# Shaping a minibinder against ZapC

The target is the cell division protein ZapC from Vibrionaceae: MLKPSNVWKWYFDDEAQTLMLDLGQEMVFRVAIDKKHLIPDAFIDTPFSVDDASLFQTYSDAVSALPLTSPRKAELVLNAVAAKRFHKPLLPKSWFFQAQAGNISPDIGAIVELKTEYGSEAFLVIENAGTASLCMHASETPLMLNDTKNMRFCEAIKVMNDRLSTYQQQYDDGSGHYALVG

The starting design is a minibinder of 74 residues: MKVDDSNAMEIGFKLTLEDGTEYLPAPAYIVPEPKDEDGDTDYDVYFDDLPPELNTPENRKRALEKARKLMNSQ

The predicted pose of the binder on its target:
């Protein structure tokens, strides 16, 4: 299983115009967050901190049961830590998503479901700001938001919590949710 | 070669020419190997469109060893 090392560090690569995580051992990970969505701290060299490592463990535990390969889980977790650390604040864009039953306020690292008229997919909760949560798309299946817009793996969006349902709150009334077993 | 990146994580590797010149980052894909008879798996690494002078057995071996060490961190 991928684990943080004390040599990991964030840096911005001017040639690639991309936030990177230097993994040591002559390896780098390219963060999927677009430059325009990065806070100023993303543009200076920064250690992968103890807090980053704690987030890494939290998100890793959360995604362990998702139907993803280990490399894709690692990609999701690294992008999630980067988003928690460096993503610019967002306004909620809840109008794409259907209101859901349940009054949830998910913990960081929860796996939730978001639903549009085109389908539903799993999302990783990066952070909960009280009434709204920053969520990262945790499925390889694109989720259409409307006729022209979709969300792809590791893309983030902020939504009001009344649009979320927990992945594990599926009912035993015979309709079952198909994503319970990998 | 066609890369199926739906199961992969992209990682940049530093590769070295014979004269010691370094090329970084060379994009590669880390993918799981098929499970063996015991249900165990390890990892493989692909480079896509890598110039031939960088796509050497030595560079591939080093990248594979590093990717496996990364993914199997102890």
């Amino acid at each position: 299983m991928l684990k943080p090392s004390n040599v990991w560090k964030w840096y911005f690569d001017d040639e690639a115009q991309t936030l990177m995580l230097d993994l040591g051992q002559e390896m780098v990970f390219r963060v999927a967050i677009d430059k325009k969505h990065l806070i100023p701290d993303a543009f200076i060299d920064t250690p992968f901190s103890v807090d980053d490592a704690s987030l890494f463990q939290t998100y890793s535990d959360a995604v362990s049961a998702l139907p993803l390969t280990s490399p894709r889980k690692a990609e999701l977790v690294l992008n999630a830590v980067a988003a928690k650390r460096f993503h610019k604040p967002l306004l909620p864009k809840s109008w794409f998503f259907q209101a859901q039953a349940g009054n949830i306020s998910p913990d960081i690292g929860a796996i939730v479901e978001l639903k549009t008229e085109y389908g539903s997919e799993a999302f990783l909760v990066i952070e909960n700001a009280g009434t709204a949560s920053l969520c990262m798309h945790a499925s390889e299946t694109p989720l259409m938001l409307n006729d022209t817009k979709n969300m792809r793996f590791c893309e983030a969006i902020k939504v009001m919590n009344d649009r979320l349902s927990t992945y594990q709150q599926q009912y035993d009334d015979g309709s079952g949710h198909y994503a319970l077993v990998g | 070669m066609k890369v199926d990146d739906s199961n992969a994580m992209e990682i940049g590797f530093k590769l070295t020419l014979e004269d010691g010149t370094e090329y970084l980052p060379a994009p590669a894909y880390i993918v799981p190997e098929p499970k063996d008879e015991d249900g165990d798996t390890d990892y493989d690494v692909y480079f896509d469109d890598l110039p031939p002078e960088l796509n050497t057995p030595e560079n591939r071996k080093r990248a594979l060893e590093k990717a496996r060490k990364l993914m199997n961190s102890q």

The site centres on a ZapC strand running from Met27 to Arg30, which pairs with the binder's first strand. To one side, ZapC's Thr69 leads into a helix bearing Ser70, Pro71, Arg72, Ala74 and Glu75. To the other, the target's N-terminus and Leu23 meet the end of the binder's helix.

All structures and outcomes here are computed, with no experimental measurement behind them. Each variant is made from the best design so far, called the parent, and compared with it.

## The loops at either end

The first variant puts isoleucine in place of Asn7 and alanine in place of Ser73. Its predicted binding strength is higher than the parent's. Like the asparagine, Ile7 rests against the target's Thr69 and makes a backbone hydrogen bond to it. Ala73 gives up the serine's hydrogen bond to the backbone of ZapC's Lys3 and only grazes that residue and Met1. Isoleucine may suit the threonine's methyl group, though either mutation could be responsible. Both carry forward.

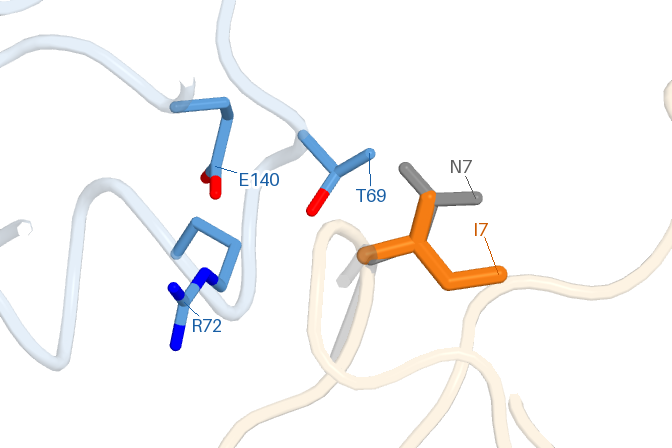
Isoleucine (orange) in place of Asn7 (gray), with ZapC's Thr69, Arg72 and Glu140 in blue. Only one of the repeated predictions is pictured each time, with dashes for its possible hydrogen bonds; the text counts only contacts that most of the models share.

## Along the paired strands

Next come glutamine in place of Met9, valine in place of Ala73 and serine in place of Gln74. This binder is predicted to grip the target far worse. In the parent, Met9 nestles among ZapC's Phe29, Pro71, Ala74 and Glu75, and Gln74 makes a backbone hydrogen bond to the target's Lys3. The variant has no reliable placement on the target. A polar amide may be a poor match for Met9's largely greasy niche, but the tail mutations could also contribute.

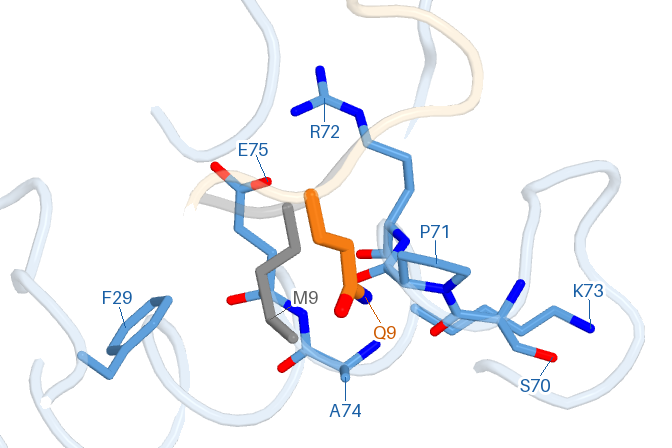
Glutamine in place of Met9, laid onto the parent's pose, with ZapC's Phe29 and Ser70 through Glu75.

Another variant has phenylalanine in place of Met9, valine in place of Pro25 and phenylalanine in place of Leu70. In silico, it looks like a large downgrade. The parent's Pro25 lies against ZapC's Val28, and its Leu70 against ZapC's Leu2 and Met27. No trustworthy complex emerges to show the new contacts. A rigid ring might not fit where flexible methionine does, although nothing here isolates that effect.

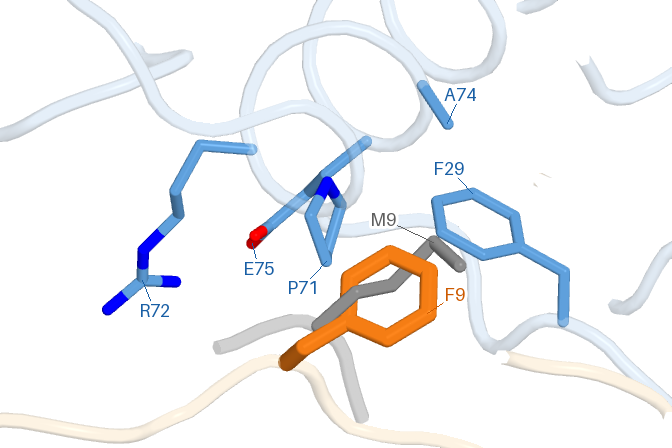
Phenylalanine in place of Met9, with ZapC's Phe29, Pro71, Arg72, Ala74 and Glu75.

With leucine in place of Gly12, modelled binding strength rises above the parent's. The glycine offers only a hydrogen bond between its backbone and that of ZapC's Val28. Leucine keeps the bond and lays its side chain across the target's Met20, Val28 and Arg30. The gain probably comes from covering this nonpolar surface, which can include the arginine's hydrocarbon stem. Leucine also tends to favor a strand more than glycine does. Leu12 joins the parent.

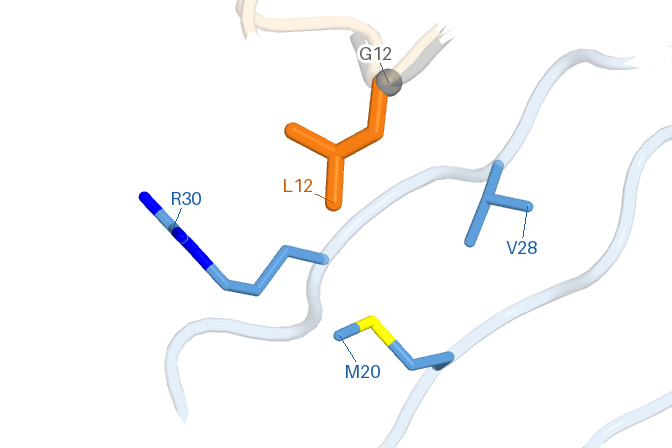
Leucine in place of Gly12, with ZapC's Met20, Val28 and Arg30.

Given serine in place of Lys14 and tryptophan in place of Val31, the binder is expected to hold ZapC far less well. Lys14, just past the first strand, pairs backbones with the target's Glu26 and leans against that acidic residue. Val31, on the second strand, only brushes ZapC's Pro71. The variant finds no convincing docking position. Serine may be too short to stand in for lysine, tryptophan may crowd the interface, or both.

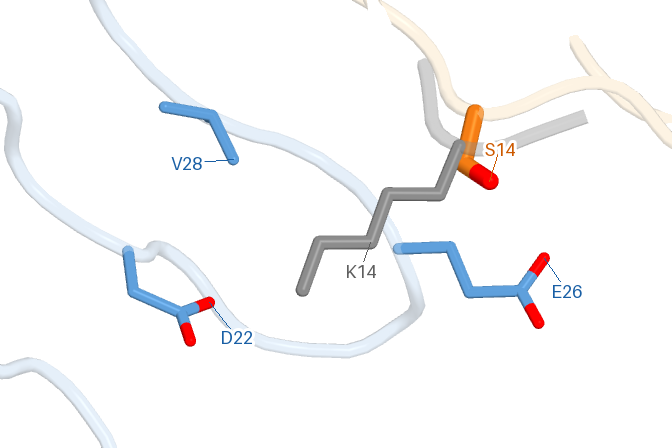
Serine in place of Lys14, with ZapC's Asp22, Glu26 and Val28.

## Away from the contact surface

Asparagine in place of Asp40 looks like a wash in the prediction. Neither side chain keeps up any contact with ZapC from this loop, so removing the charge seems to matter little. The parent stays as it is.

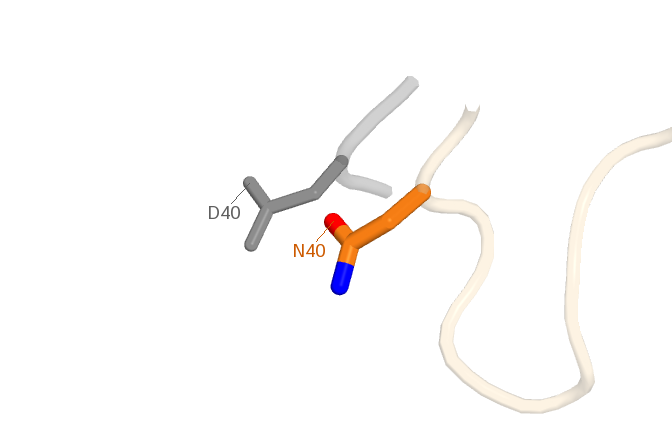
Asparagine in place of Asp40, with no target residue near enough to draw.

For alanine in place of Leu64, computed binding strength is lower than the parent's. This helix position has no lasting contact with ZapC before or after. Elsewhere, the binder's Ser6 gains a backbone hydrogen bond to the target's Arg72, and the binder's Glu22 no longer sits near the like-charged Glu26 of ZapC. Those shifts do not explain the drop. Perhaps leucine helps support the binder's own fold.

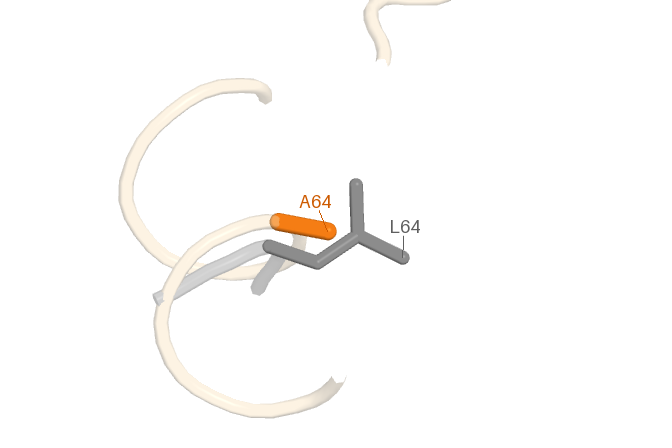
Alanine in place of Leu64, with no target residue within drawing range.

## The first strand and its flanking loops

With lysine in place of Asp5 and glycine in place of Leu12, the predicted grip is about the same. Lys5 loses the aspartate's backbone hydrogen bond to ZapC's Arg72. Gly12 keeps the strand pairing but sheds the side-chain packing on the target's Met20, Val28 and Arg30. The binder's Ser6 and Met9 also lose touch with ZapC's Glu140 and Glu75, respectively.

A tie is surprising after these losses. The change in charge may compensate, as may the binder's Glu22 parting from ZapC's Glu26, but the contacts leave this unsettled. Neither mutation is kept.

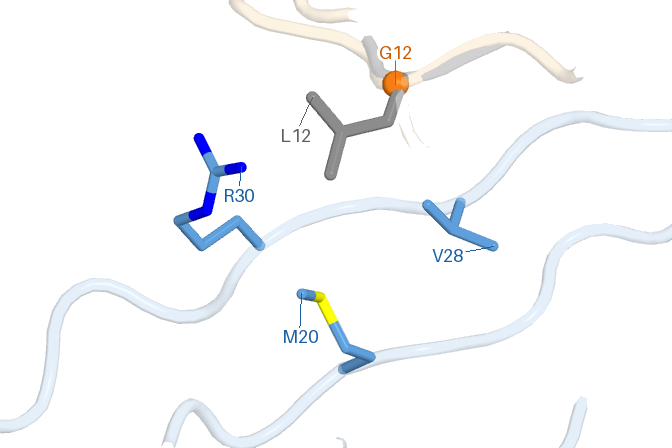
Glycine in place of Leu12, with ZapC's Met20, Val28 and Arg30.

Aspartate in place of Glu10, together with leucine in place of Lys14, computes as a major downgrade. The parent's Glu10 forms a salt bridge with ZapC's Arg30, and its Lys14 lies against ZapC's Glu26. The variant's placement is too uncertain to read. Aspartate keeps the charge but shortens the reach, while leucine removes a positive charge beside an acidic loop. Either could account for the result.

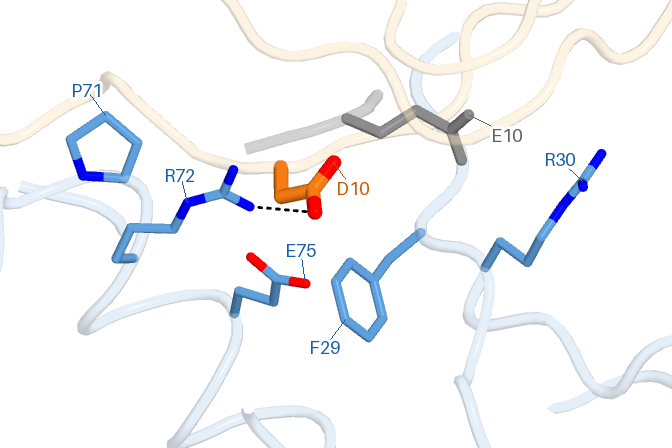
Aspartate in place of Glu10, with ZapC's Phe29, Arg30, Pro71, Arg72 and Glu75.

The next variant puts asparagine in place of Ile7 and glycine in place of Leu12. Its predicted binding strength falls far below the parent's. Asn7 retains the contacts with ZapC's Thr69, while Gly12 again leaves only the backbone bond to the target's Val28. A backbone hydrogen bond to ZapC's Arg72 passes from the binder's Asp5 to Ser6, which leaves the target's Glu140. Since Gly12 is tolerated alongside Lys5 and Ile7, this result suggests that isoleucine matters, though the two variants also differ at position 5.

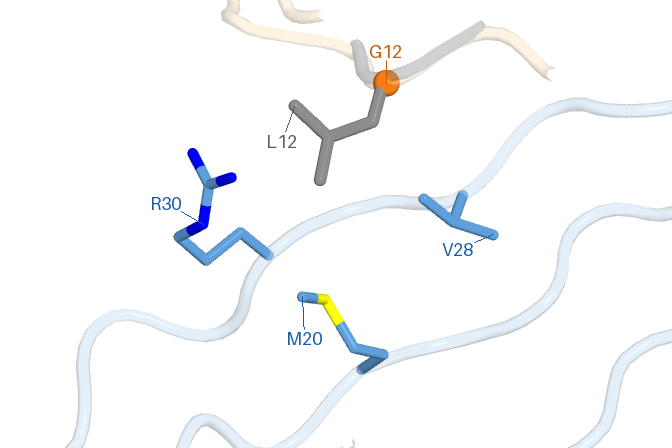
Glycine in place of Leu12 in this variant, beside ZapC's Met20, Val28 and Arg30.

## Around the target's N-terminus

With proline in place of Asp5, glutamate in place of Leu24 and glycine in place of Ala73, the binder is modelled as gripping better. Where alanine only skims the target, Gly73 forms a hydrogen bond between its backbone and that of ZapC's Met1. The binder's Met71 adds a similar bond with the target's Leu2. Glycine's flexibility may let the tail settle into this pairing.

The other changes look less helpful. Pro5 trades a backbone hydrogen bond to ZapC's Arg72 for a light touch. Position 24 goes from grazing the target's Asp13 to placing a negative charge near its Glu15, although the binder's Glu22 moves clear of ZapC's Glu26. The credit cannot be divided, and all three mutations carry forward.

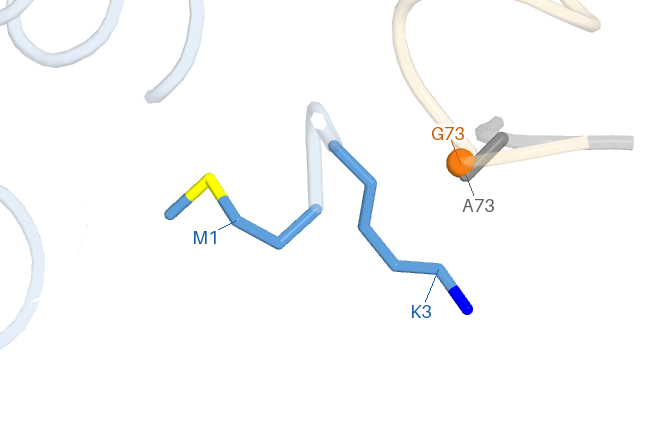
Glycine in place of Ala73, with ZapC's Met1 and Lys3.

Serine in place of Ala8, glycine in place of Pro34 and phenylalanine in place of Leu70 come out about even in silico. Ser8 preserves the backbone bond to ZapC's Arg72, and position 34 remains off the interface. Phe70 keeps leucine's contacts with the target's Leu2, Leu23 and Met27 and also reaches Trp8, while the binder's Met71 loses its backbone bond with ZapC's Met1. The parent is retained. This patch seems to accept a ring, which points suspicion for the earlier Phe70 variant's decline toward Phe9 or Val25.

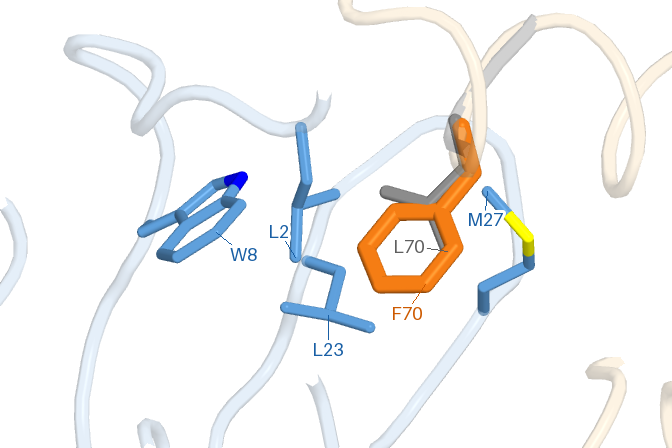
Phenylalanine in place of Leu70, with ZapC's Leu2, Trp8, Leu23 and Met27.

Next are lysine in place of Ser6, serine in place of Leu70 and valine in place of Met71. Expected binding strength is far lower than the parent's. In the parent, Ser6 touches ZapC's Glu140, Leu70 covers the hydrophobic patch, and Met71 rests on the target's Pro71 while bonding to its N-terminal backbone. The variant yields no dependable bound structure. Small, polar serine would probably leave the patch uncovered, and β-branched valine could unsettle the helix, but their effects cannot be separated from that of Lys6.

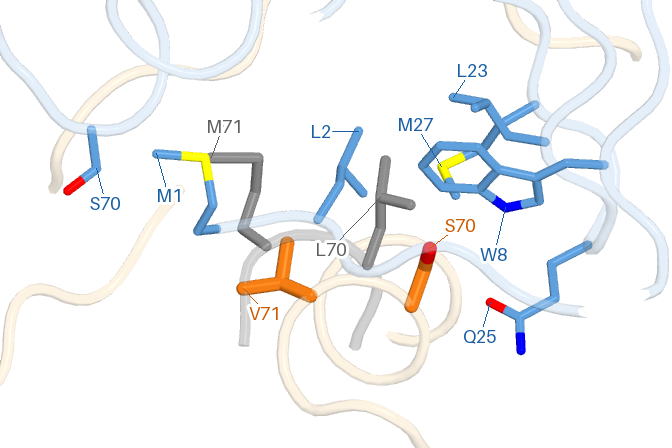
Serine in place of Leu70 and valine in place of Met71, with ZapC's Met1, Leu2, Trp8, Leu23, Gln25, Met27 and Ser70.

With alanine in place of Pro34 and tyrosine in place of Gly73, the computed grip is much weaker. Position 34 still has no stable contact with the target. Tyr73 lies against ZapC's Lys3 but forfeits glycine's backbone bond with the target's Met1, and the binder's Met71 loses its bond with ZapC's Leu2. A bulky residue here plausibly disrupts the tail's pairing, though losing the proline could also play a part.

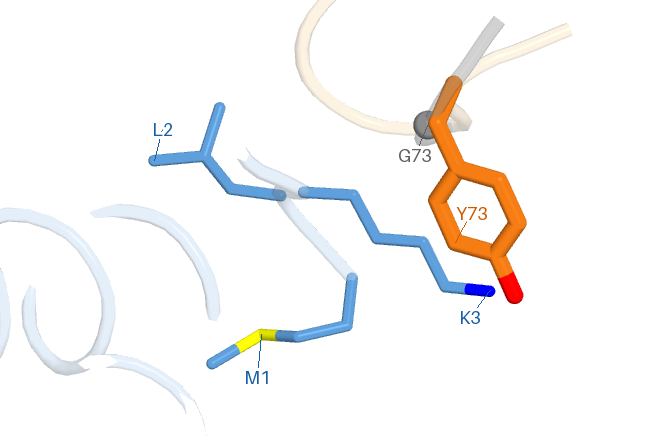
Tyrosine in place of Gly73, with ZapC's Met1, Leu2 and Lys3.

## The binder's outlying loops

Histidine in place of the binder's Met1, with serine in place of Tyr23, looks like an upgrade in the prediction. Neither position engages ZapC steadily before or after. The binder's Lys14 and Arg62 lose salt bridges to the target's Asp22 and Glu26, respectively, and the binder's Glu22 returns close to that same glutamate. The contacts do not explain the improvement. Both mutations are kept.

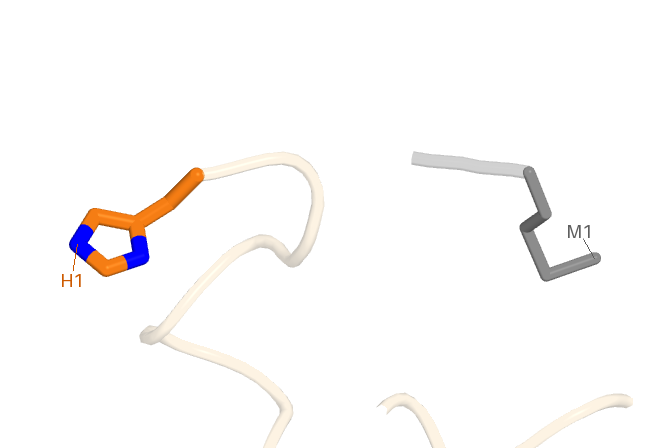
Histidine in place of the binder's Met1, with the old binder laid onto the new pose and no target residue close enough to draw.

For leucine in place of Lys35, predicted binding strength seems level with the parent's. This loop position has no sustained contact with ZapC in either form, so the new hydrophobic side chain presumably has nothing on the target to cover. Lys35 stays.

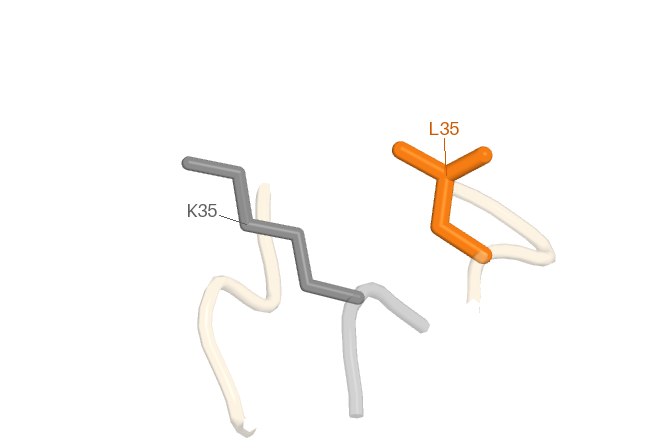
Leucine in place of Lys35, with no target residue near enough to show.

## What ZapC wants from a binder

The best design is the variant that introduces His1 and Ser23, and it inherits Pro5, Ile7, Leu12, Glu24 and Gly73. It is predicted to bind far better than the starting design, with a confidently modelled interface.

Its sequence is: HKVDPSIAMEILFKLTLEDGTESEPAPAYIVPEPKDEDGDTDYDVYFDDLPPELNTPENRKRALEKARKLMNGQ

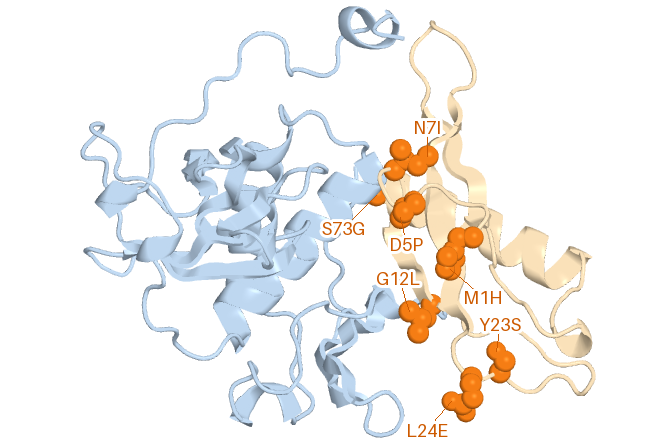
The final complex, with ZapC in pale blue, the binder in pale orange and the side chains that differ from the start as orange spheres.

The predictions favor a binder strand that pairs backbones with ZapC's Glu26 and Val28 and covers the nearby surface with hydrophobic side chains. Flexible Met9 fits between the target's strand and helix, Ile11 and Phe13 meet ZapC's Met27, and Leu12 spans the target's Met20, Val28 and Arg30. Leu12 is the only gain shown by a lone mutation, though its loss is tolerated alongside Lys5. Long, charged side chains at binder positions 10 and 14 appear to complement ZapC's Arg30 and Glu26.

On one flank, the favored design sets Ile7 against the target's Thr69, with Pro32 and Tyr43 against the target's Pro71. On the other, the predictions favor a large hydrophobic residue at binder position 70, either leucine or phenylalanine, followed by Met71 and a small Gly73 whose backbones pair with ZapC's N-terminus.

The mutations to be wary of are glutamine or phenylalanine at binder position 9, a shorter acid at 10, loss of Lys14, serine at 70 with valine at 71, and bulk at 73. Each appears only alongside other mutations, so these warnings are inferences. The predictions also favor keeping Leu64, a sign that a residue can matter without touching the target.